# Shaping a minibinder against a Morganella CbtA family toxin

The starting design is an 83-residue minibinder that lays its first strand alongside a strand of its target, a CbtA family toxin from a Morganella toxin-antitoxin system.

Target sequence, possibly one domain of the protein: MNNTAVPASPAAVWQTQLTYLLQQHYGLTLNDTEFSDERVIEACLSRGMSLCEALNAFAEKYALVRTDRRNNGITEPSHSITATDILRARKATGLTVHRRTHTTSRYTSV

Starting design: SYVDLERVFDAADRFAREEGIEADNILLLIQIPLRGGRSILAFAYVDSDEPKDWLPYKAVFDGENFTFERISPEEAARILEQQ

Modelled complex:
């Protein structure tokens, strides 16, 4: 965690989310993709593309295969990023979590 | 401008008590400030690491009061990415 108070740019926020999603689901780093260049992300943003749309276009273009799913021949039809993947990434990358008063457990998001 | 987070969480906690929601944690997904002190928020009541088990909600703050609407994970992701 960086203790400085400088707000992250929209592209930097995307890169944090993409870093998580690429590693967790495809075993890639940000530098393995065009998204390491903030200008690419800024172009996506200017066109109104969501992060999900941009990553799925990249995954389709390069026929990426998810590493976090084993195709058992039952229910693994797609290697794309889903809404639940996006929500999980948002939780994992530093969203604010509030513990309700009926529990004493601490929870800190990262 | 943004609504104070403590106020957001207090309102979501009160709503959960009224609705009988037992989840231990509230996860704020995003706050989108609007003109006139209004905001749109997406959050979820969470008990597990499985997002399919989460209870996502949209909140609209009109400058004074919150209204809450249950939403799908797909709707929550759409709101989150409409930055």
């Amino acid at each position: 965690m960086n203790n400085t108070a400088v707000p992250a740019s929209p592209a930097a926020v995307w890169q944090t989310q993409l870093t998580y999603l690429l590693q967790q689901h495809y075993g890639l780093t940000l530098n393995d993709t065009e998204f390491s260049d903030e200008r690419v992300i800024e172009a996506c943003l200017s066109r109104g593309m969501s992060l999900c749309e941009a990553l799925n276009a990249f995954a389709e273009k390069y026929a990426l295969v998810r590493t976090d799913r084993r195709n058992n021949g039952i229910t693994e039809p797609s290697h794309s990023i889903t809404a639940t993947d996006i929500l999980r990434a948002r939780k994992a990358t530093g969203l604010t979590v509030h513990r309700r008063t009926h529990t004493t457990s601490r929870y800190t998001s990262v | 401008s943004y609504v104070d987070l403590e106020r957001v969480f207090d309102a979501a906690d009160r709503f959960a008590r009224e609705e009988g929601i037992e989840a231990d944690n509230i996860l704020l997904l995003i706050q989108i400030p609007l003109r006139g002190g209004r905001s749109i928020l997406a959050f979820a009541y969470v008990d597990s690491d499985e997002p399919k088990d989460w209870l996502p909600y949209k909140a609209v703050f009109d400058g004074e009061n919150f209204t809450f609407e249950r939403i799908s994970p797909e709707e929550a992701a759409r709101i989150l990415e409409q930055q």

Binder residues Asp24, Ile26 and Leu28 pair backbone to backbone with target Arg100, His98 and Thr96. The binder's first helix flanks this pairing, while its loop from Asp49 to Trp54 and its second helix meet the target helix running from Ala83 to Lys91.

All structures and outcomes here are computed predictions, not laboratory measurements. Each variant is made from, and compared with, the best design so far, called the incumbent.

## 1. Asp13Glu

Binder Asp13, in the first helix, forms a salt bridge with target Arg100. What does a longer acid do?

Prediction: The change is tolerated but brings no gain, so the starting design remains the incumbent. The variant's placement is too uncertain to say whether the bridge survives.

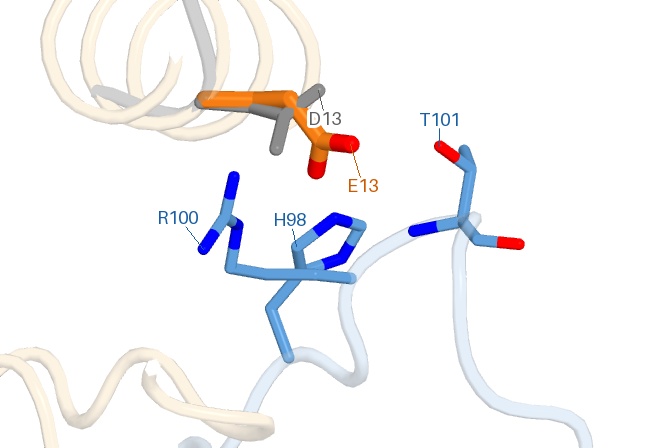
Asp13Glu laid onto the earlier pose, with the old side chain gray, the new one orange, and target His98, Arg100 and Thr101 blue. The close-ups each come from a single predicted structure, whose polar contacts are dashed; the discussion ignores those that don't recur across predictions.

## 2. Pro51Ser

Pro51, in a binder loop, rests against target Thr84 and Arg88. How does serine compare?

Prediction: Serine comes out behind, with no reliable binding arrangement. Losing the proline ring may loosen the loop and remove a nonpolar contact surface.

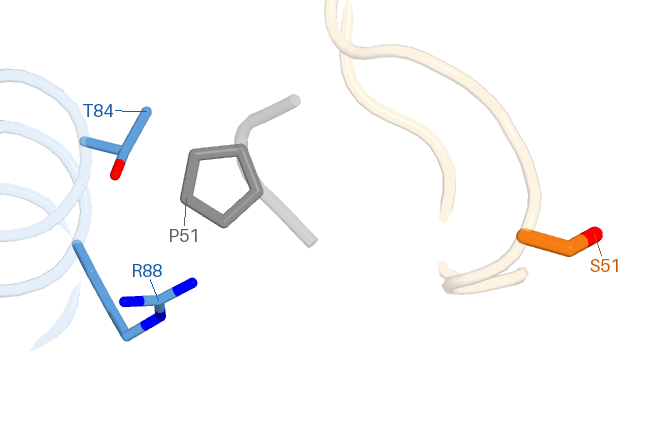
Pro51Ser laid onto the earlier pose, beside target Thr84 and Arg88.

## 3. Asp49Tyr

In the same binder loop, Asp49 makes a salt bridge with target Lys91. What happens with tyrosine?

Prediction: Binding is expected to diminish. The new contacts are uncertain, but a neutral ring cannot keep the charge pair, which is the likely cost.

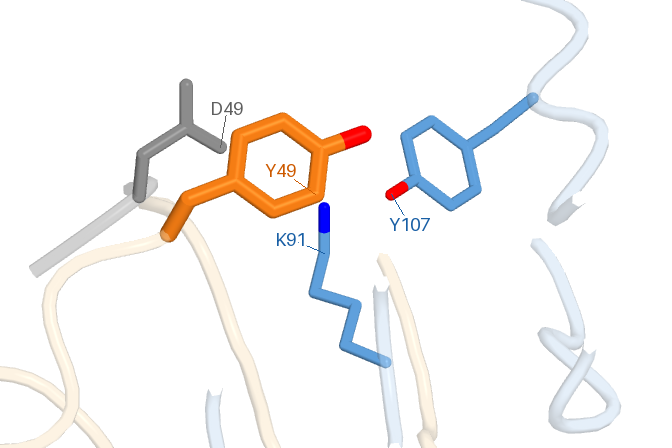
Asp49Tyr laid onto the earlier pose, near target Lys91 and Tyr107.

## 4. Ile26Leu

Binder Ile26 pairs with the backbone of target His98 and lies against that residue and Arg100. How does its isomer fare?

Prediction: Leucine is predicted to destabilize the complex, and its pose is unresolved. Isoleucine branches next to the backbone, a shape that favors strands and may matter here.

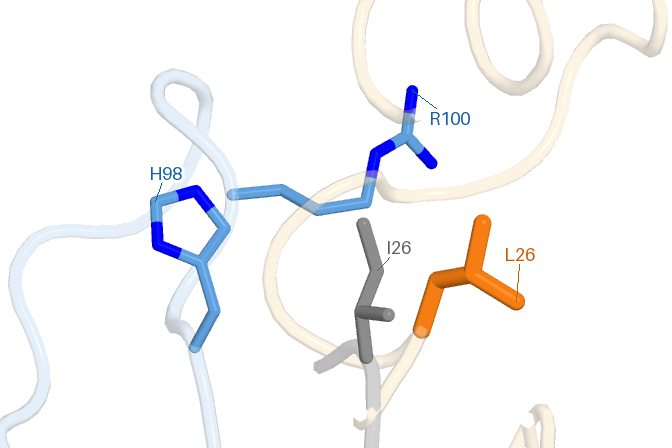
Ile26Leu laid onto the earlier pose, with target His98 and Arg100.

## 5. Asp24Glu

Asp24, in the binder's first strand, shares a backbone hydrogen bond with target Arg100. What follows from lengthening its side chain by one carbon?

Prediction: This variant comes out far ahead and becomes the incumbent, so Asp24Glu is carried forward. The pose shifts, and Glu24 pairs with target Thr101. Binder Phe9 gains contact with target Val97 and Arg99, and binder Asp10 forms a salt bridge with that arginine. Binder Asp13, Ile21 and Ala23 lose their bonds to target Arg100.

The strands appear to slip by one residue. Since Glu24 bonds through its backbone, the benefit probably comes from this new alignment, or register.

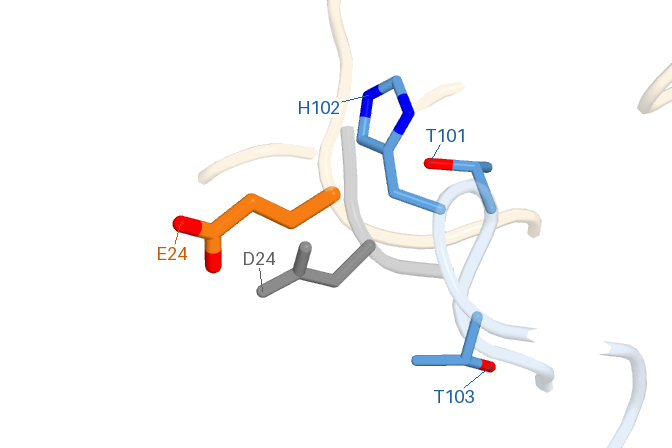
Asp24Glu with target Thr101, His102 and Thr103.

## 6. Ala77Val

Ala77, on the binder's second helix, nestles against target Ala83 and Ile86. What does the bulkier valine do?

Prediction: The change is highly damaging in the model. Val77 also reaches target Leu87, but the binder shifts, trading its new contacts with target Val97 and Arg99 for the original bonds to Arg100. A branched side chain may crowd the closely set helices.

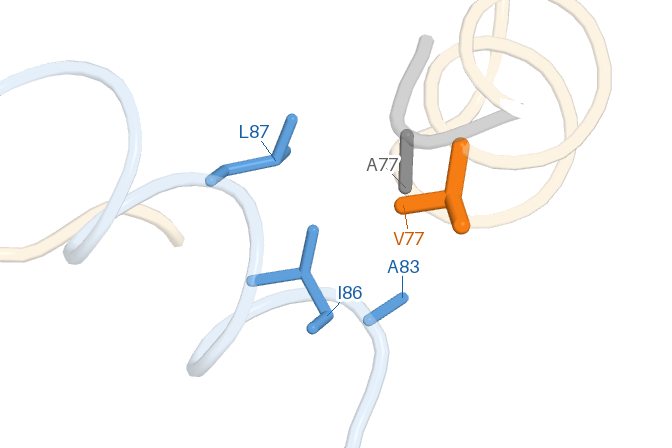
Ala77Val with target Ala83, Ile86 and Leu87.

## 7. Ala77Leu

Leucine suits helices better than valine does. How does it fare in place of binder Ala77, against target Ala83 and Ile86?

Prediction: It falls far behind the incumbent and cannot be placed reliably. Together, the two replacements suggest there is room only for a small side chain.

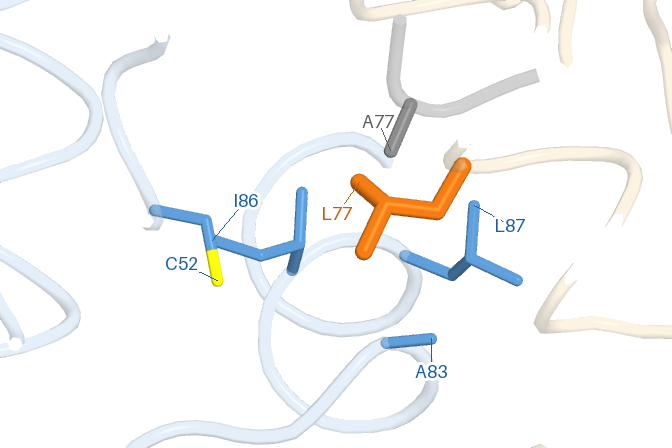
Ala77Leu with target Cys52, Ala83, Ile86 and Leu87.

## 8. Pro51Asp

Binder Pro51 still touches target Thr84 and Arg88. What does an acid do beside that arginine?

Prediction: The complex is predicted to be strongly destabilized. Asp51 forms a salt bridge with target Arg88, but binder Glu50 loses its own. Binder Ala76 gains contact with target Leu87, while binder Asn25 lets go of target Arg99 and the Arg100 backbone. The charge pair is merely exchanged and, as with serine, proline's shape is probably missed.

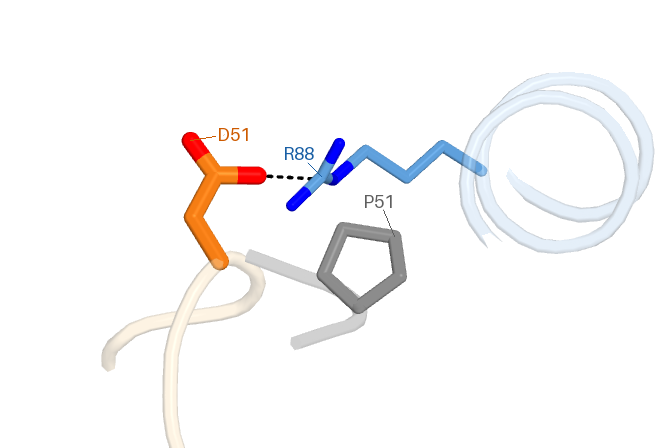
Pro51Asp beside target Arg88, with the old binder laid onto the new pose.

## 9. Tyr45Phe

Tyr45, in the binder's second strand, has no consistent contact with the target. What is the effect of removing its hydroxyl?

Prediction: Modelled binding diminishes sharply. Phe45 makes no lasting contact either, yet the binder returns to its original bonds with target Arg100, losing those gained at Val97 and Arg99. Direct contacts do not explain this, though the hydroxyl might support the binder's own fold.

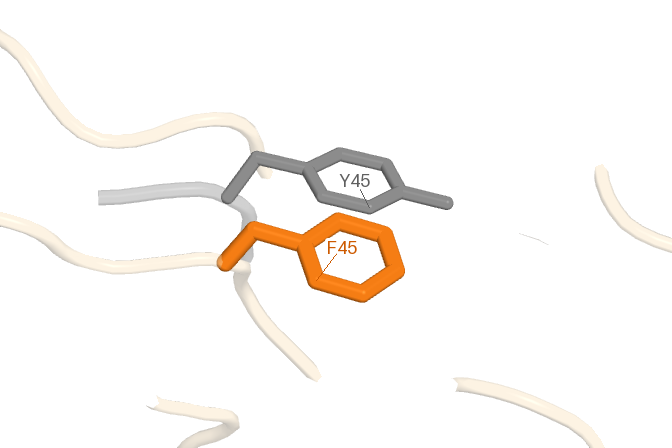
Tyr45Phe, with no target residue near enough to draw.

## 10. Ile30Gln

Ile30, in the binder's first strand, leans on target Arg90. How does a polar amide compare?

Prediction: Glutamine comes out far behind. It only grazes target Arg90, and the binder again swaps contacts at target Val97 and Arg99 for the old ones at Arg100. Isoleucine's nonpolar bulk may anchor this end of the strand.

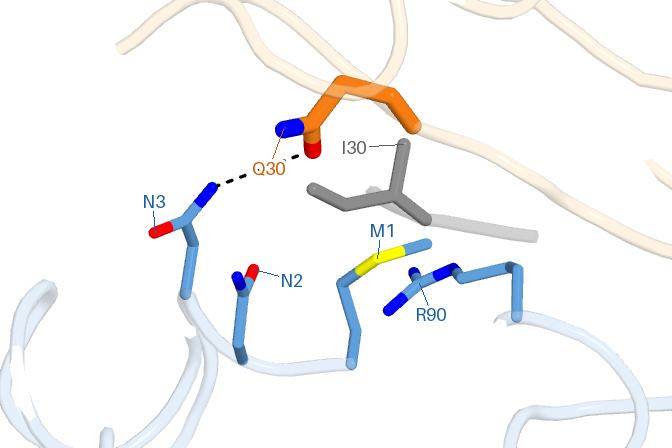
Ile30Gln with target Met1, Asn2, Asn3 and Arg90.

## 11. Glu6Arg

Glu6, in the binder's first helix, lies against target Arg106. What does reversing its charge do?

Prediction: The reversal is predicted to be very damaging. Arg6 finds no steady partner, and the pose moves. Binder Phe9 exchanges target His98 and Arg99 for Leu95 and His102, while binder Asp10 trades its salt bridge for a hydrogen bond to target His102. Repulsion from this arginine-rich stretch is a plausible cause.

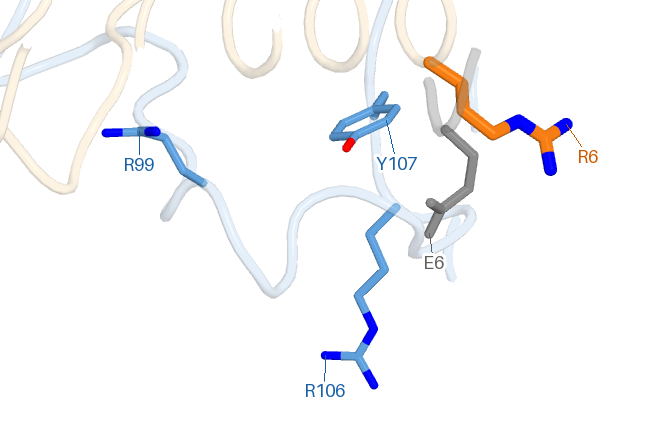
Glu6Arg with target Arg99, Arg106 and Tyr107.

## 12. Asn25Lys

Asn25, in the binder's first strand, touches target Arg99 and Arg100 and hydrogen bonds to the latter's backbone. What happens with lysine?

Prediction: Lysine greatly destabilizes the modelled complex, and no dependable pose emerges. It probably sacrifices the short amide's hydrogen bond while bringing positive charge close to the arginines.

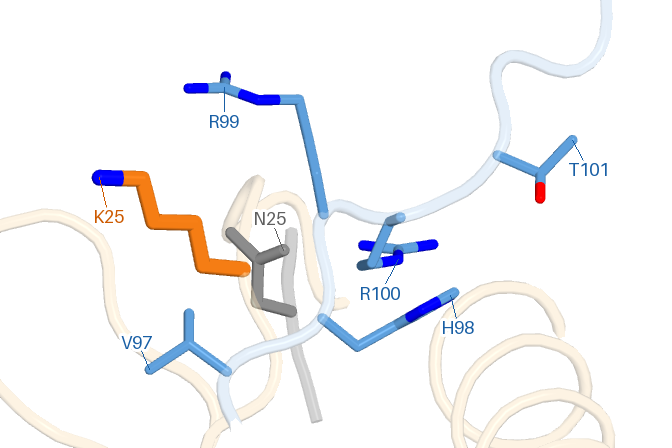
Asn25Lys with the target stretch from Val97 to Thr101.

## 13. Asp49Tyr

With Glu24 in place, binder Asp49 still forms its salt bridge to target Lys91. How does tyrosine fare in this setting?

Prediction: It lands far behind the incumbent, again without a trustworthy placement. A loss in both settings suggests that the charge pair matters in either strand register.

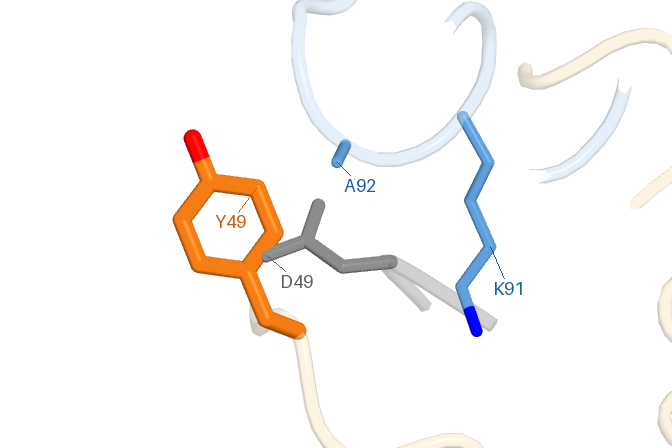
Asp49Tyr with target Lys91 and Ala92.

## 14. Glu6Leu

What if binder Glu6, which contacts target Arg106, becomes a nonpolar leucine?

Prediction: Binding is expected to diminish greatly. Leu6 meets target Tyr107 in a shifted pose. Binder Phe9 leaves target His98 and Arg99 for Leu95, and binder Asp10 loses its salt bridge, although binder Ala16 and Ile21 now reach target Arg99. Both replacements for Glu6 remove a negative charge, which may help position the helix.

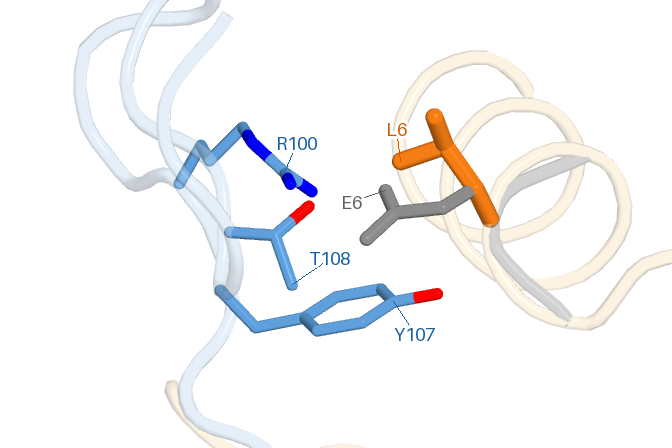
Glu6Leu near target Arg100, Tyr107 and Thr108, with the old binder laid onto the new pose.

## 15. Glu81Asp

Glu81, in the binder's second helix, touches target Ser50 and Leu51 and hydrogen bonds to target Trp14 and the Leu51 backbone. What does a shorter acid do?

Prediction: The change is predicted to be advantageous and joins Asp24Glu in the new incumbent. Asp81 keeps the hydrogen bonds and the contact with target Ser50, but no longer presses against Leu51. Binder Asn25 also stops resting against target Arg100.

No added contact explains the gain. Perhaps the shorter side chain gives up less freedom to make the same bonds.

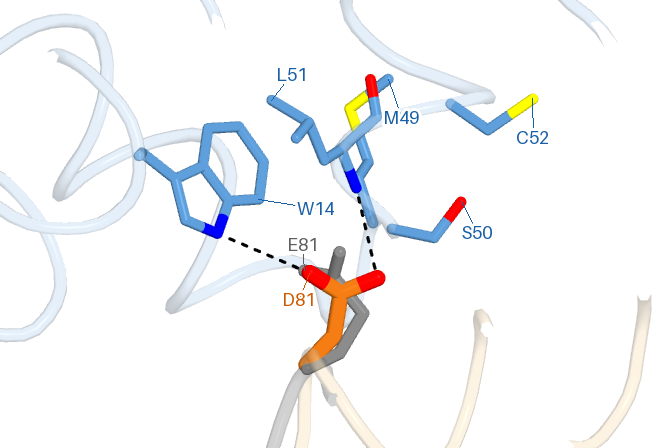
Glu81Asp with target Trp14, Met49, Ser50, Leu51 and Cys52.

## 16. Leu27Ser

Leu27, in the binder's first strand, sits among target Lys91, Thr96 and His98. How does a small polar residue compare?

Prediction: Serine comes out behind. It hydrogen bonds to target His98, which binder Asn25 and Val46 now touch and binder Phe9 leaves. Target Arg99 loses its salt bridge with binder Asp10 and its contact with binder Asn25. The new bond apparently cannot make up for leucine's bulk.

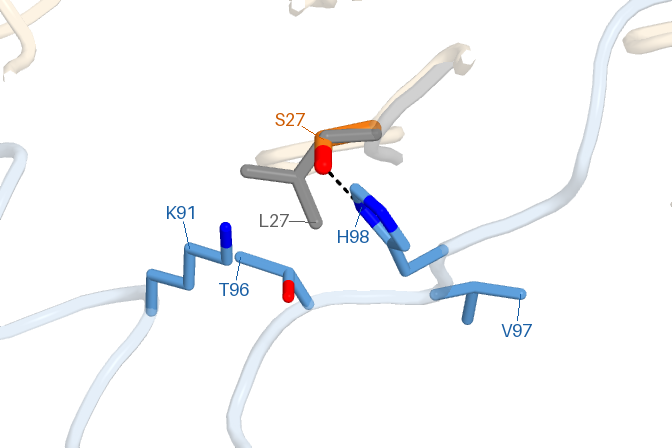
Leu27Ser with target Lys91, Thr96, Val97 and His98.

## 17. Glu22Tyr

Glu22, in a binder loop, touches and hydrogen bonds to target Ser105. What does an aromatic ring do here?

Prediction: The variant comes out about level, and the incumbent stays. Tyr22 holds no persistent target contact, which suggests that the bond to target Ser105 contributes little.

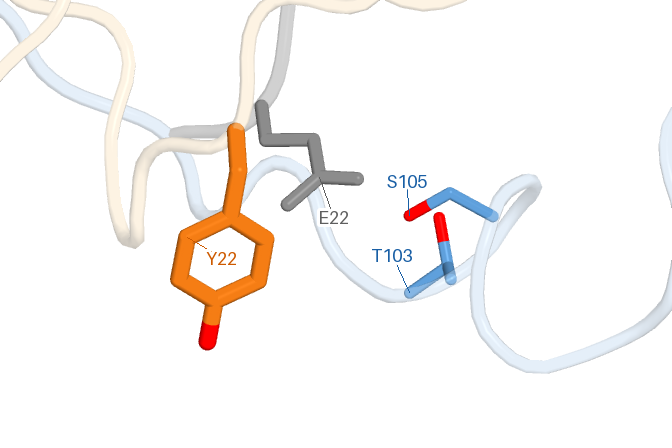
Glu22Tyr with target Thr103 and Ser105.

## 18. Leu29Ile

Leu29, in the binder's first strand, hydrogen bonds through its backbone to target Arg90. What follows from moving its side-chain branch?

Prediction: Isoleucine is predicted to diminish binding. It keeps the hydrogen bond and adds contact with target Leu87, so the contacts do not account for the loss.

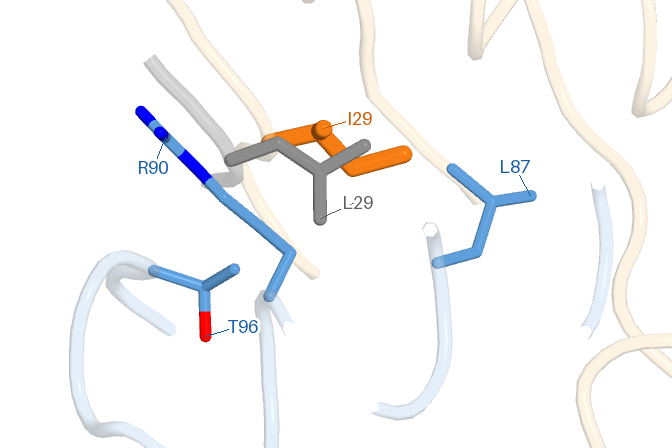
Leu29Ile with target Leu87, Arg90 and Thr96.

## The final design and what the target wants

The best design overall is Asp24Glu/Glu81Asp, which comes out far ahead of the start in the prediction and has a confidently modelled interface.

Final design: SYVDLERVFDAADRFAREEGIEAENILLLIQIPLRGGRSILAFAYVDSDEPKDWLPYKAVFDGENFTFERISPEEAARILDQQ

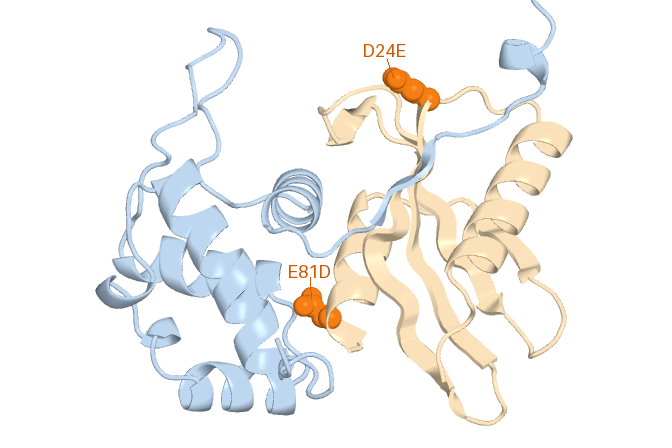
The whole final complex, with the target pale blue, the binder pale orange and the Asp24Glu/Glu81Asp side chains as orange spheres.

The predictions favor a binder strand in which Glu24, Ile26 and Leu28 pair with target Thr101, Arg99 and Val97. In this register, binder Phe9 covers target Val97 to Arg99. Along the binder strand, they prefer a short amide at position 25 and nonpolar side chains of particular shapes: leucine at 27 and 29, and isoleucine at 30 and, judging from the starting pose, at 26.

They also favor acids facing the target's basic surface, with binder Glu6, Asp10, Asp49 and Glu50 meeting target Arg106, Arg99, Lys91 and Arg88, respectively. Against the target's helices, the preferred binder has a rigid proline at 51, a small alanine at 77 and a short acid at 81.

The predictions argue against positive charge at binder positions 6 and 25, extra bulk at 77, and loss of the acids at 6 and 49. Even conservative changes call for care, including at binder Tyr45, which has no steady target contact, because the favored register appears easy to lose.